# Sequence variation in a minibinder directed at GrpE

The target was GrpE, the nucleotide exchange factor of the chaperone DnaK. Its site had two parts: a helix and loop region bearing exposed arginines, and strands presenting glutamates beside hydrophobic side chains. All structures and effects on binding described here were computed rather than measured.

Target sequence: MSGGTEPPGAASEPDVQAELLEQALSERKALINLCLYAMDRARSSGVVERLEAGLAELGVSAVRPDGERFDPAHHEAGGTQPTEDPALDGLVAETELAGFTDRGLPLRPPIVIVYAS

Starting minibinder, 93 residues: SEEVKREFEDIIKRLMRALRRQKGRSKDPEEKRLYQESYEELSELLKRWRGMSIEEVRRELRKIRKRLEKNEEAPHVVRKYVEDAEEILERMS

Modelled complex:
């Protein structure tokens, strides 16, 4: 029987569980990002809809703030669209690329086109 | 009309901005080169298109579309803006 002491710094059972959880969460995030990559490039709207629905069931939700006020803390501006209606100035005219949150935490902001008078 | 021409130019500018953003987000040097080349060709087209026939403009856009379609990794928004530009040209011819 080998020496009976654990080496210093050896992982305990709770430490192993924490490491496995961290790895699983990292792998989950990597898979989510692959889905986003595929959705951004898919030629079929049906494929996009199915992936988006599946992600939503897992708490990963699309963000398309069309009609909302542009918020530089949460939106990335991709450009402007001229308007003569002052009521539209500063509102999101269109979402160019959907943003995503994971259970409320931002994964990426939407890229939006903003009305400018 | 002049309004339709401005609409075409606006779509081309949107496409160019989308390509620049995609170049910046890409981790693949070949993708970056593809997007940069397309951006530069669209920039030249934007400068000269009013002096070209509609058929010449359509041919240049088709060339760019074929390049972008060979790469399944191009985002749908890039493909959409190319299609929008082609539709606007159809309204001119």
């Amino acid at each position: 029987m080998s020496g009976g002491t654990e080496p210093p710094g050896a992982a305990s059972e709770p430490d192993v569980q924490a490491e496995l959880l961290e790895q699983a969460l990292s792998e989950r995030k990597a898979l989510i990002n692959l889905c986003l990559y595929a959705m951004d490039r898919a030629r079929s709207s049906g494929v996009v809809e199915r992936l988006e629905a599946g992600l939503a069931e897992l708490g990963v939700s699309a963000v398309r703030p069309d009609g909302e006020r542009f918020d530089p803390a949460h939106h990335e501006a991709g450009g402007t669209q001229p308007t003569e209606d002052p009521a539209l100035d500063g509102l999101v005219a269109e979402t160019e690329l959907a943003g995503f949150t994971d259970r409320g935490l931002p994964l990426r902001p939407p890229i939006v086109i903003v009305y400018a008078s | 009309s002049e309004e339709v021409k401005r609409e075409f130019e606006d779509i081309i500018k949107r496409l160019m901005r989308a390509l620049r953003r995609q170049k910046g987000r890409s981790k693949d040097p070949e993708e970056k080169r593809l997007y940069q080349e397309s951006y530069e060709e669209l920039s030249e087209l934007l400068k000269r298109w009013r002096g070209m026939s509609i058929e010449e403009v359509r041919r240049e856009l088709r060339k760019i579309r074929k390049r972008l379609e060979k790469n399944e990794e191009a985002p749908h928004v890039v493909r959409k803006y190319v299609e929008d530009a082609e539709e606007i040209l159809e309204r001119m011819s």

Initially, binder helix 1 lay against the strands, the loop before helix 4 met target R41 and R43, and helix 4 reached both regions. This design served as the first lead. Residues belong to the binder unless assigned to the target.

1. The variant combining R25Y, E31W, E72Y and A74D greatly underperformed the starting design in silico. It removed a positive charge near target R108, but also the salt bridge between loop residue E72 and target R43. E31 and A74 had been marginal contacts. No reliable pose emerged, and no single mutation could be blamed.

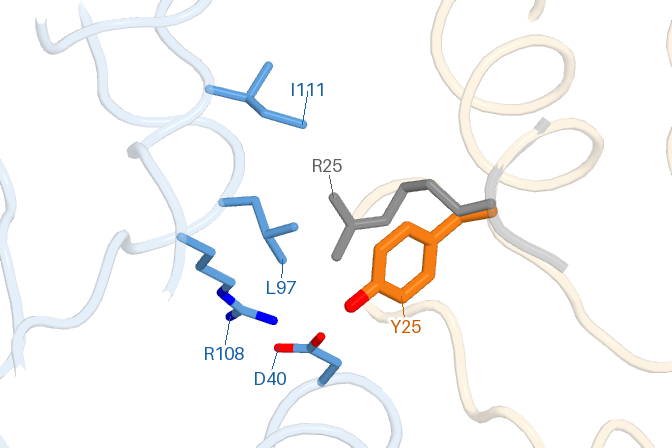
R25Y near target L97, R108 and I111, with the old side chain gray, the new one orange and target residues blue. Here and below, any dashes link polar atoms that lie close in one sampled model; a bond that most other predictions lack is treated as absent in the text.

2. Together, R21E, E72D, R79F and K80E also underperformed by a wide margin. R21 had rested against target I111, and R79 had hydrogen-bonded to the backbone of target R41 and A42. The variant could not be placed confidently, although two charge reversals near the acidic strands may have caused repulsion.

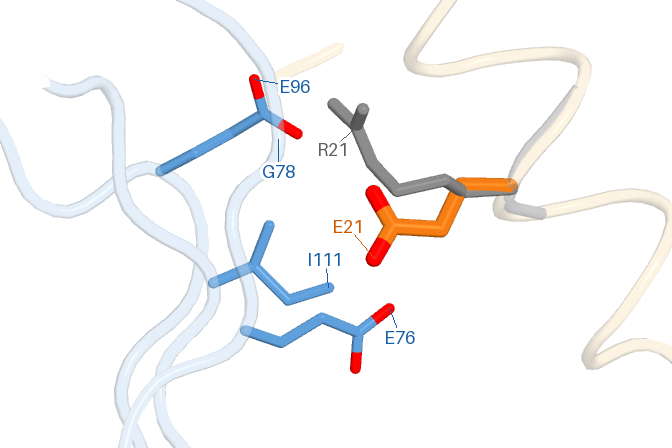
R21E among target E76, G78, E96 and I111.

3. R17A with R79F greatly outperformed the starting design in silico and became the current lead. Both arginines gave up hydrogen bonds to the target backbone, but F79 in helix 4 still lay against target R43, now without a like charge, which plausibly helped. The binder shifted: R21 moved from target I111 to I113 and paired with target E94, while R25 reached the backbone of target G78. Neither mutation was tested alone.

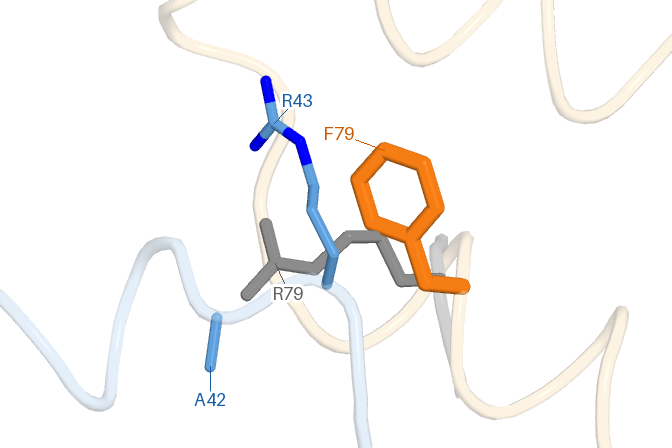
R79F beside target A42 and R43.

4. Adding R21K and Y81N made the design underperform the current lead severely. R21 had bridged target E94 and E96, and Y81 had hydrogen-bonded to target E94. No dependable pose remained; lysine may not have reproduced arginine's branched bonding, or asparagine may have been too short.

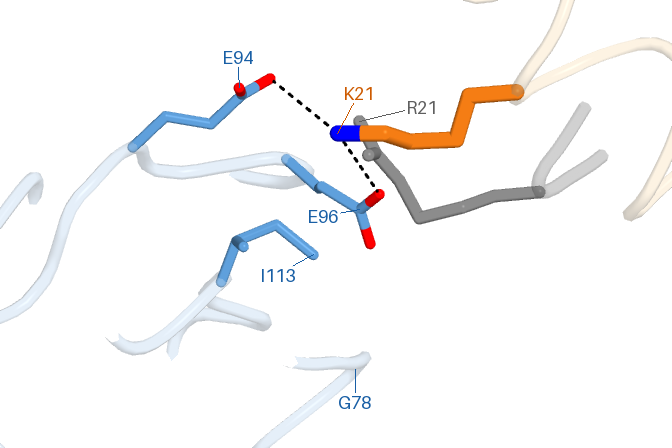
R21K with target G78, E94, E96 and I113.

5. The helix 1 pair R21P and R25E underperformed heavily, leaving the binding mode unresolved. Both arginines had formed salt bridges with target E96. Proline could have distorted the helix, and glutamate would be expected to repel that acidic patch.

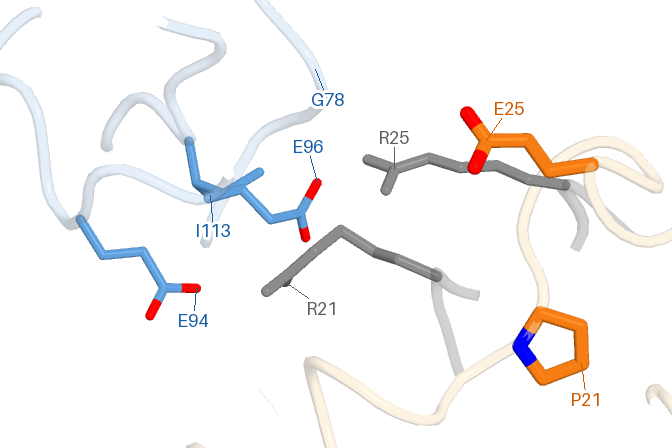
R21P and R25E near target G78, E94, E96 and I113.

6. N71V alone outperformed the current lead in silico and was carried forward. This loop position kept its backbone hydrogen bond to target R43. Elsewhere, R14 gained a hydrogen bond to target Y115, and Y81 settled against target E94. Valine may have acted indirectly by restricting the loop's shape.

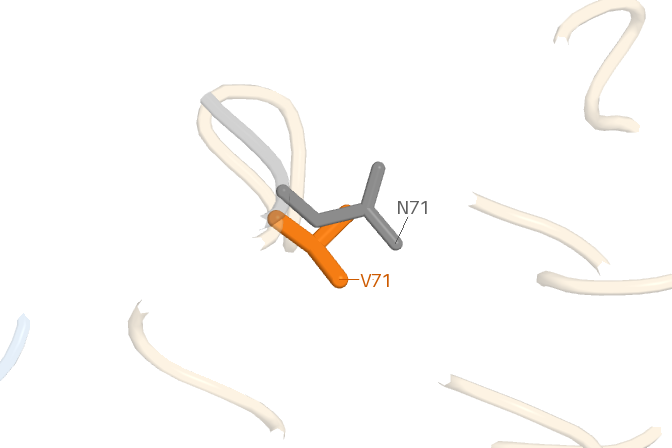
N71V, with no target residue close enough to be drawn.

7. With A74Q and K80E, the design underperformed sharply and had no trustworthy pose. A74 had only grazed target D40 and R41, and K80 target S45. Such light contacts explained little, though a larger residue might have disturbed the loop.

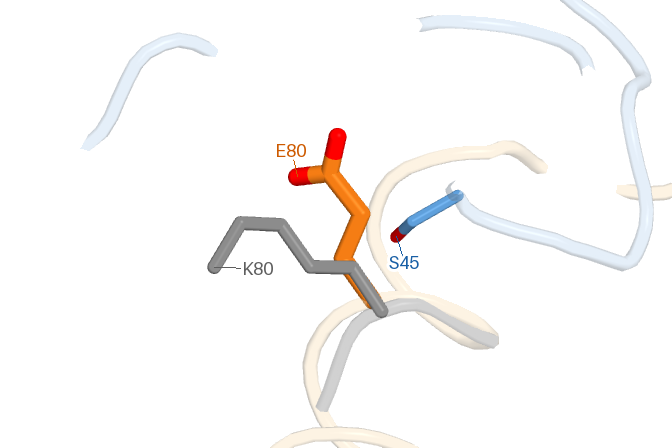
K80E beside target S45.

8. A17R and Y81K jointly outperformed the current lead, and both were retained. The restored R17 lay against target Q81, where alanine had made no stable contact. K81 replaced tyrosine's hydrogen bond and packing at target E94 with a salt bridge. That charge pairing suited the acidic strand, but either mutation could have supplied the predicted gain.

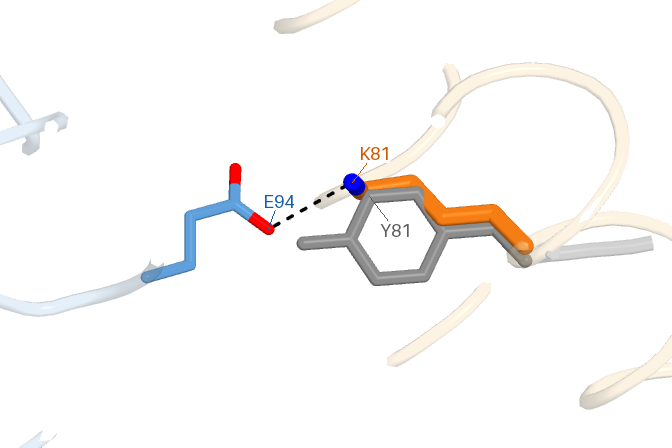
Y81K beside target E94.

9. E87K performed about level with the current lead and was not kept. Neither side chain at this helix 4 position engaged the target steadily, which probably explained why charge reversal was tolerated.

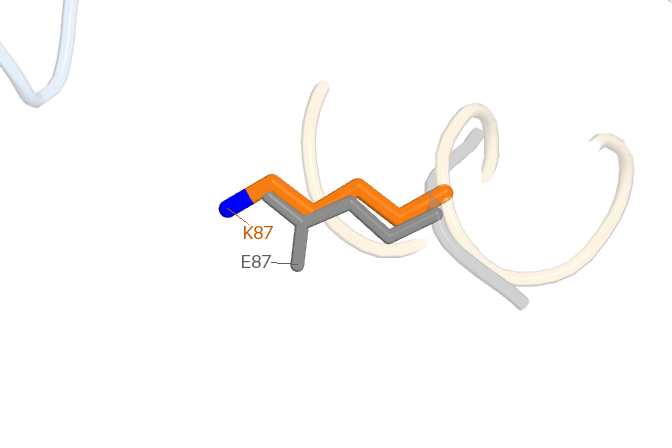
E87K, with no target residue within drawing range.

10. K66R with H76Y left computed performance essentially unchanged, so the current lead stood. Position 66 in helix 3 stayed out of contact. Y76 lost histidine's hydrogen bond to the backbone of target A42, but preserved the main-chain bond with target D40 and the packing against target A42, S44, S45 and V48. Either ring apparently fitted.

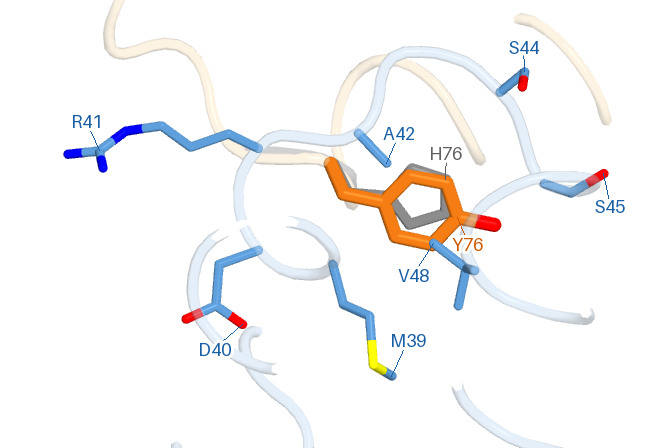
H76Y among target D40, A42, S44, S45 and V48.

11. The single mutation A74E greatly underperformed in silico. The backbones of both A74 and V71 lost their hydrogen bonds to target R43, and the glutamate merely brushed target D40 and R41. A larger, charged side chain seemed incompatible with the loop geometry that held this target arginine.

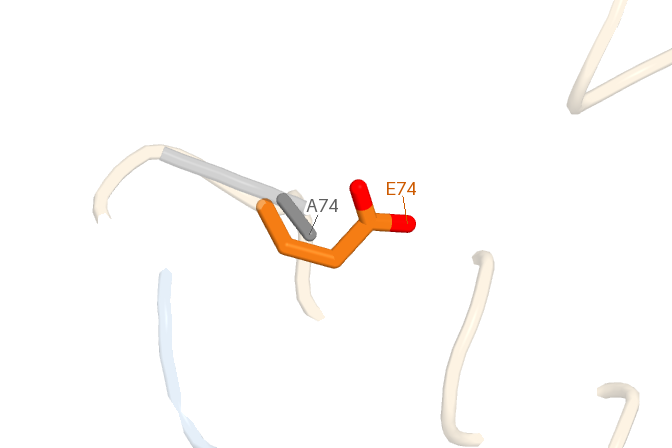
A74E, with no target residue near enough to appear.

12. A variant carrying R14M, R65K, F79I and K80Q underperformed badly and yielded no credible pose. In the current lead, R14 bonded to target Y115, R65 to the backbone of target R43, and F79 lay against that same arginine; K80 was peripheral. The separate effects could not be resolved.

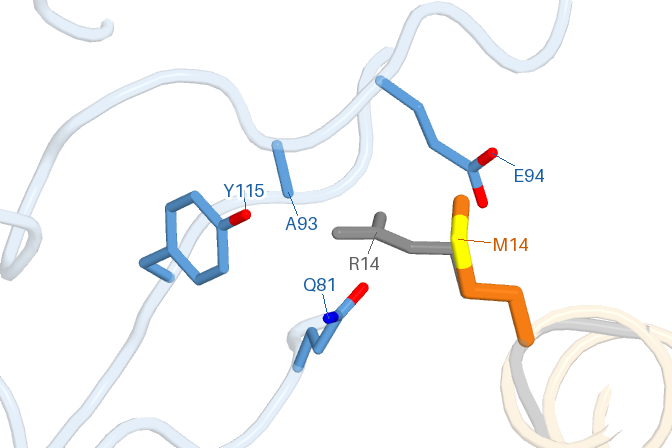
R14M near target Q81, A93, E94 and Y115.

13. R25E combined with H76R underperformed by a large margin. E25 lost arginine's links to target G78 and E96, consistent with a need for positive charge there. R76 bonded to the target backbone but no longer packed against target S44, S45 or V48. The binder also shifted, and R21 parted from target E94.

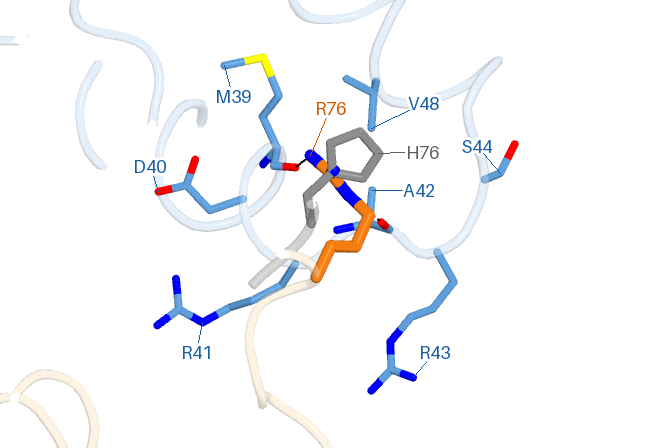
H76R among target M39, D40, A42, S44 and V48.

14. In helix 4, F79D and K80Y strongly underperformed in silico. Yet D79 formed a salt bridge with target R43, and Y80 added packing and hydrogen bonds around target S44. Meanwhile, R14 and Q22 lost their bonds to target Y115 and E96, respectively, and H76 bonded differently to target D40. The contacts did not clearly explain so large a decline, though desolvating aspartate may have been costly.

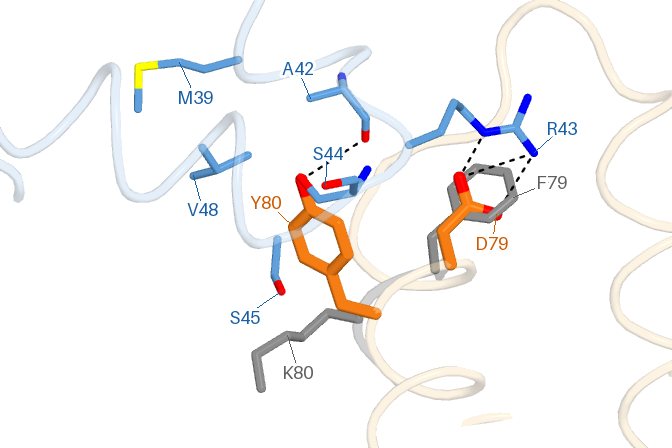
F79D and K80Y with target A42, R43, S44, S45 and V48.

15. R21N was enough on its own to make the design underperform greatly. Arginine had paired with target E94 and E96 while lying against target I113; asparagine scarcely reached the isoleucine and formed neither salt bridge. The bond from R14 to target Y115 also disappeared. Both length and charge probably mattered at position 21.

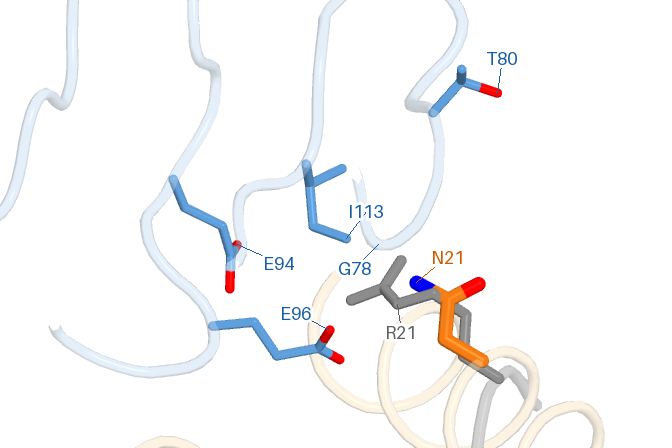
R21N near target E94, E96 and I113.

16. R14Y with H76Y underperformed the current lead, though less severely. Y14 packed against target E94 instead of bonding to target Y115, and R21 lost its salt bridge to that glutamate. Y76 behaved as in variant 10, which made the tyrosine at position 14 the likelier cause.

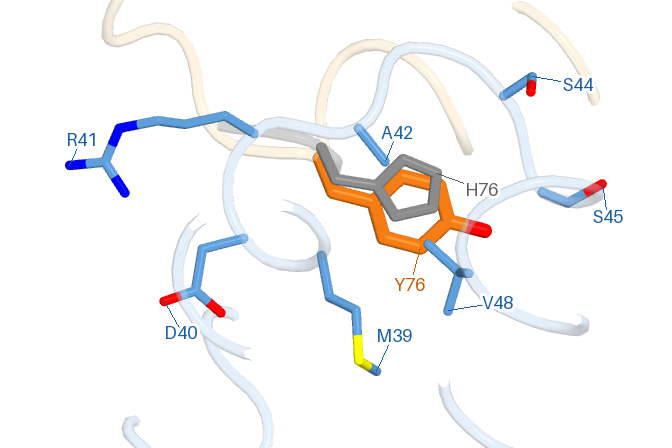
H76Y beside target D40, A42, S44, S45 and V48.

17. The combination of R14K, R17L, Q22L and I54V outperformed in silico and became the current lead. The three helix 1 mutations removed or loosened contacts with target Y115, Q81 and E96, respectively, while position 54 remained outside the interface. R21 also lost its bridge to target E94. The contacts therefore did not explain the gain, although leucine's preference for helices may have contributed.

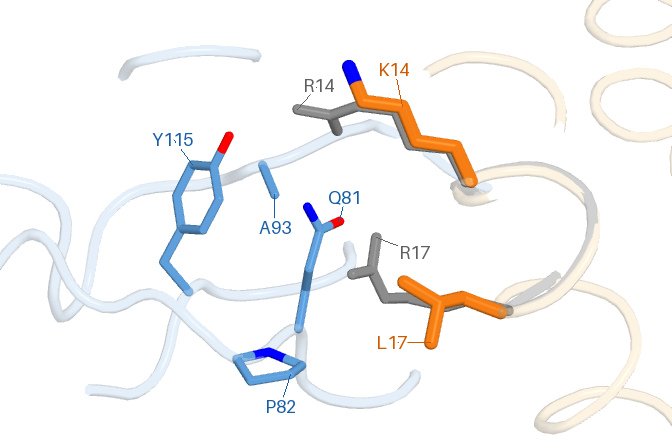
R14K and R17L near target Q81, P82, A93 and Y115.

18. W49F, E73D, A74P and H76Q together greatly underperformed the current lead. D73 made a backbone hydrogen bond to target R41 in place of a salt bridge, and Q76 kept the bond to target D40 but lost the ring's packing around target S45 and V48. P74 made little contact and F49 none. In the shifted pose, R21 left target I113, and R25 left target G78 and E96.

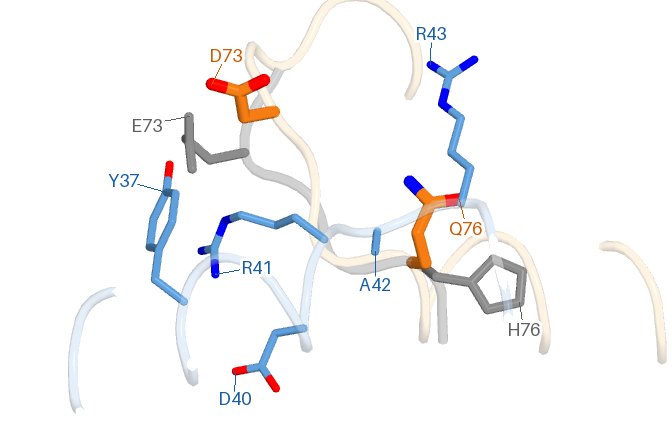
H76Q and E73D with target Y37, D40, R41, A42 and R43.

Variant 17 was the best design overall. It greatly outperformed the start in silico, with a confidently predicted interface, and differed from it by R14K, R17L, Q22L, I54V, N71V, R79F and Y81K.

Final sequence: SEEVKREFEDIIKKLMLALRRLKGRSKDPEEKRLYQESYEELSELLKRWRGMSVEEVRRELRKIRKRLEKVEEAPHVVFKKVEDAEEILERMS

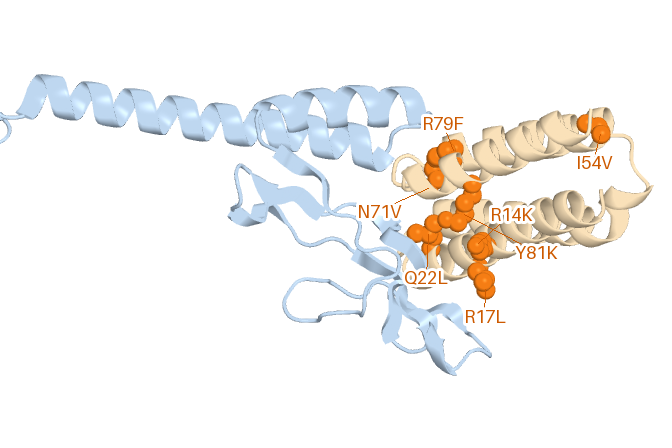
The final complex, with the target pale blue, the binder pale orange and side chains that differ from the start as orange spheres.

On the strands, the predictions favored long, positively charged side chains: R21 against target I113, R25 at target G78 and E96, and K81 at target E94, with V77 adding packing against target E96. Only R21 among these was tested alone. At the target's helix and loop region, they favored a ring at position 76, phenylalanine at 79 against target R43, and valine at 71 with a small alanine at 74. R65 and the backbones of E69 and V71 also held target R43, while E73 paired with target R41 and E83 bonded to target S45.

The predictions argued against shortening R21 or enlarging A74 and, from combined mutations only, against acidic residues at 21, 25, 79 or 80. They generally favored preserving both anchoring regions over adding contacts, since a new salt bridge did not ensure better predicted binding.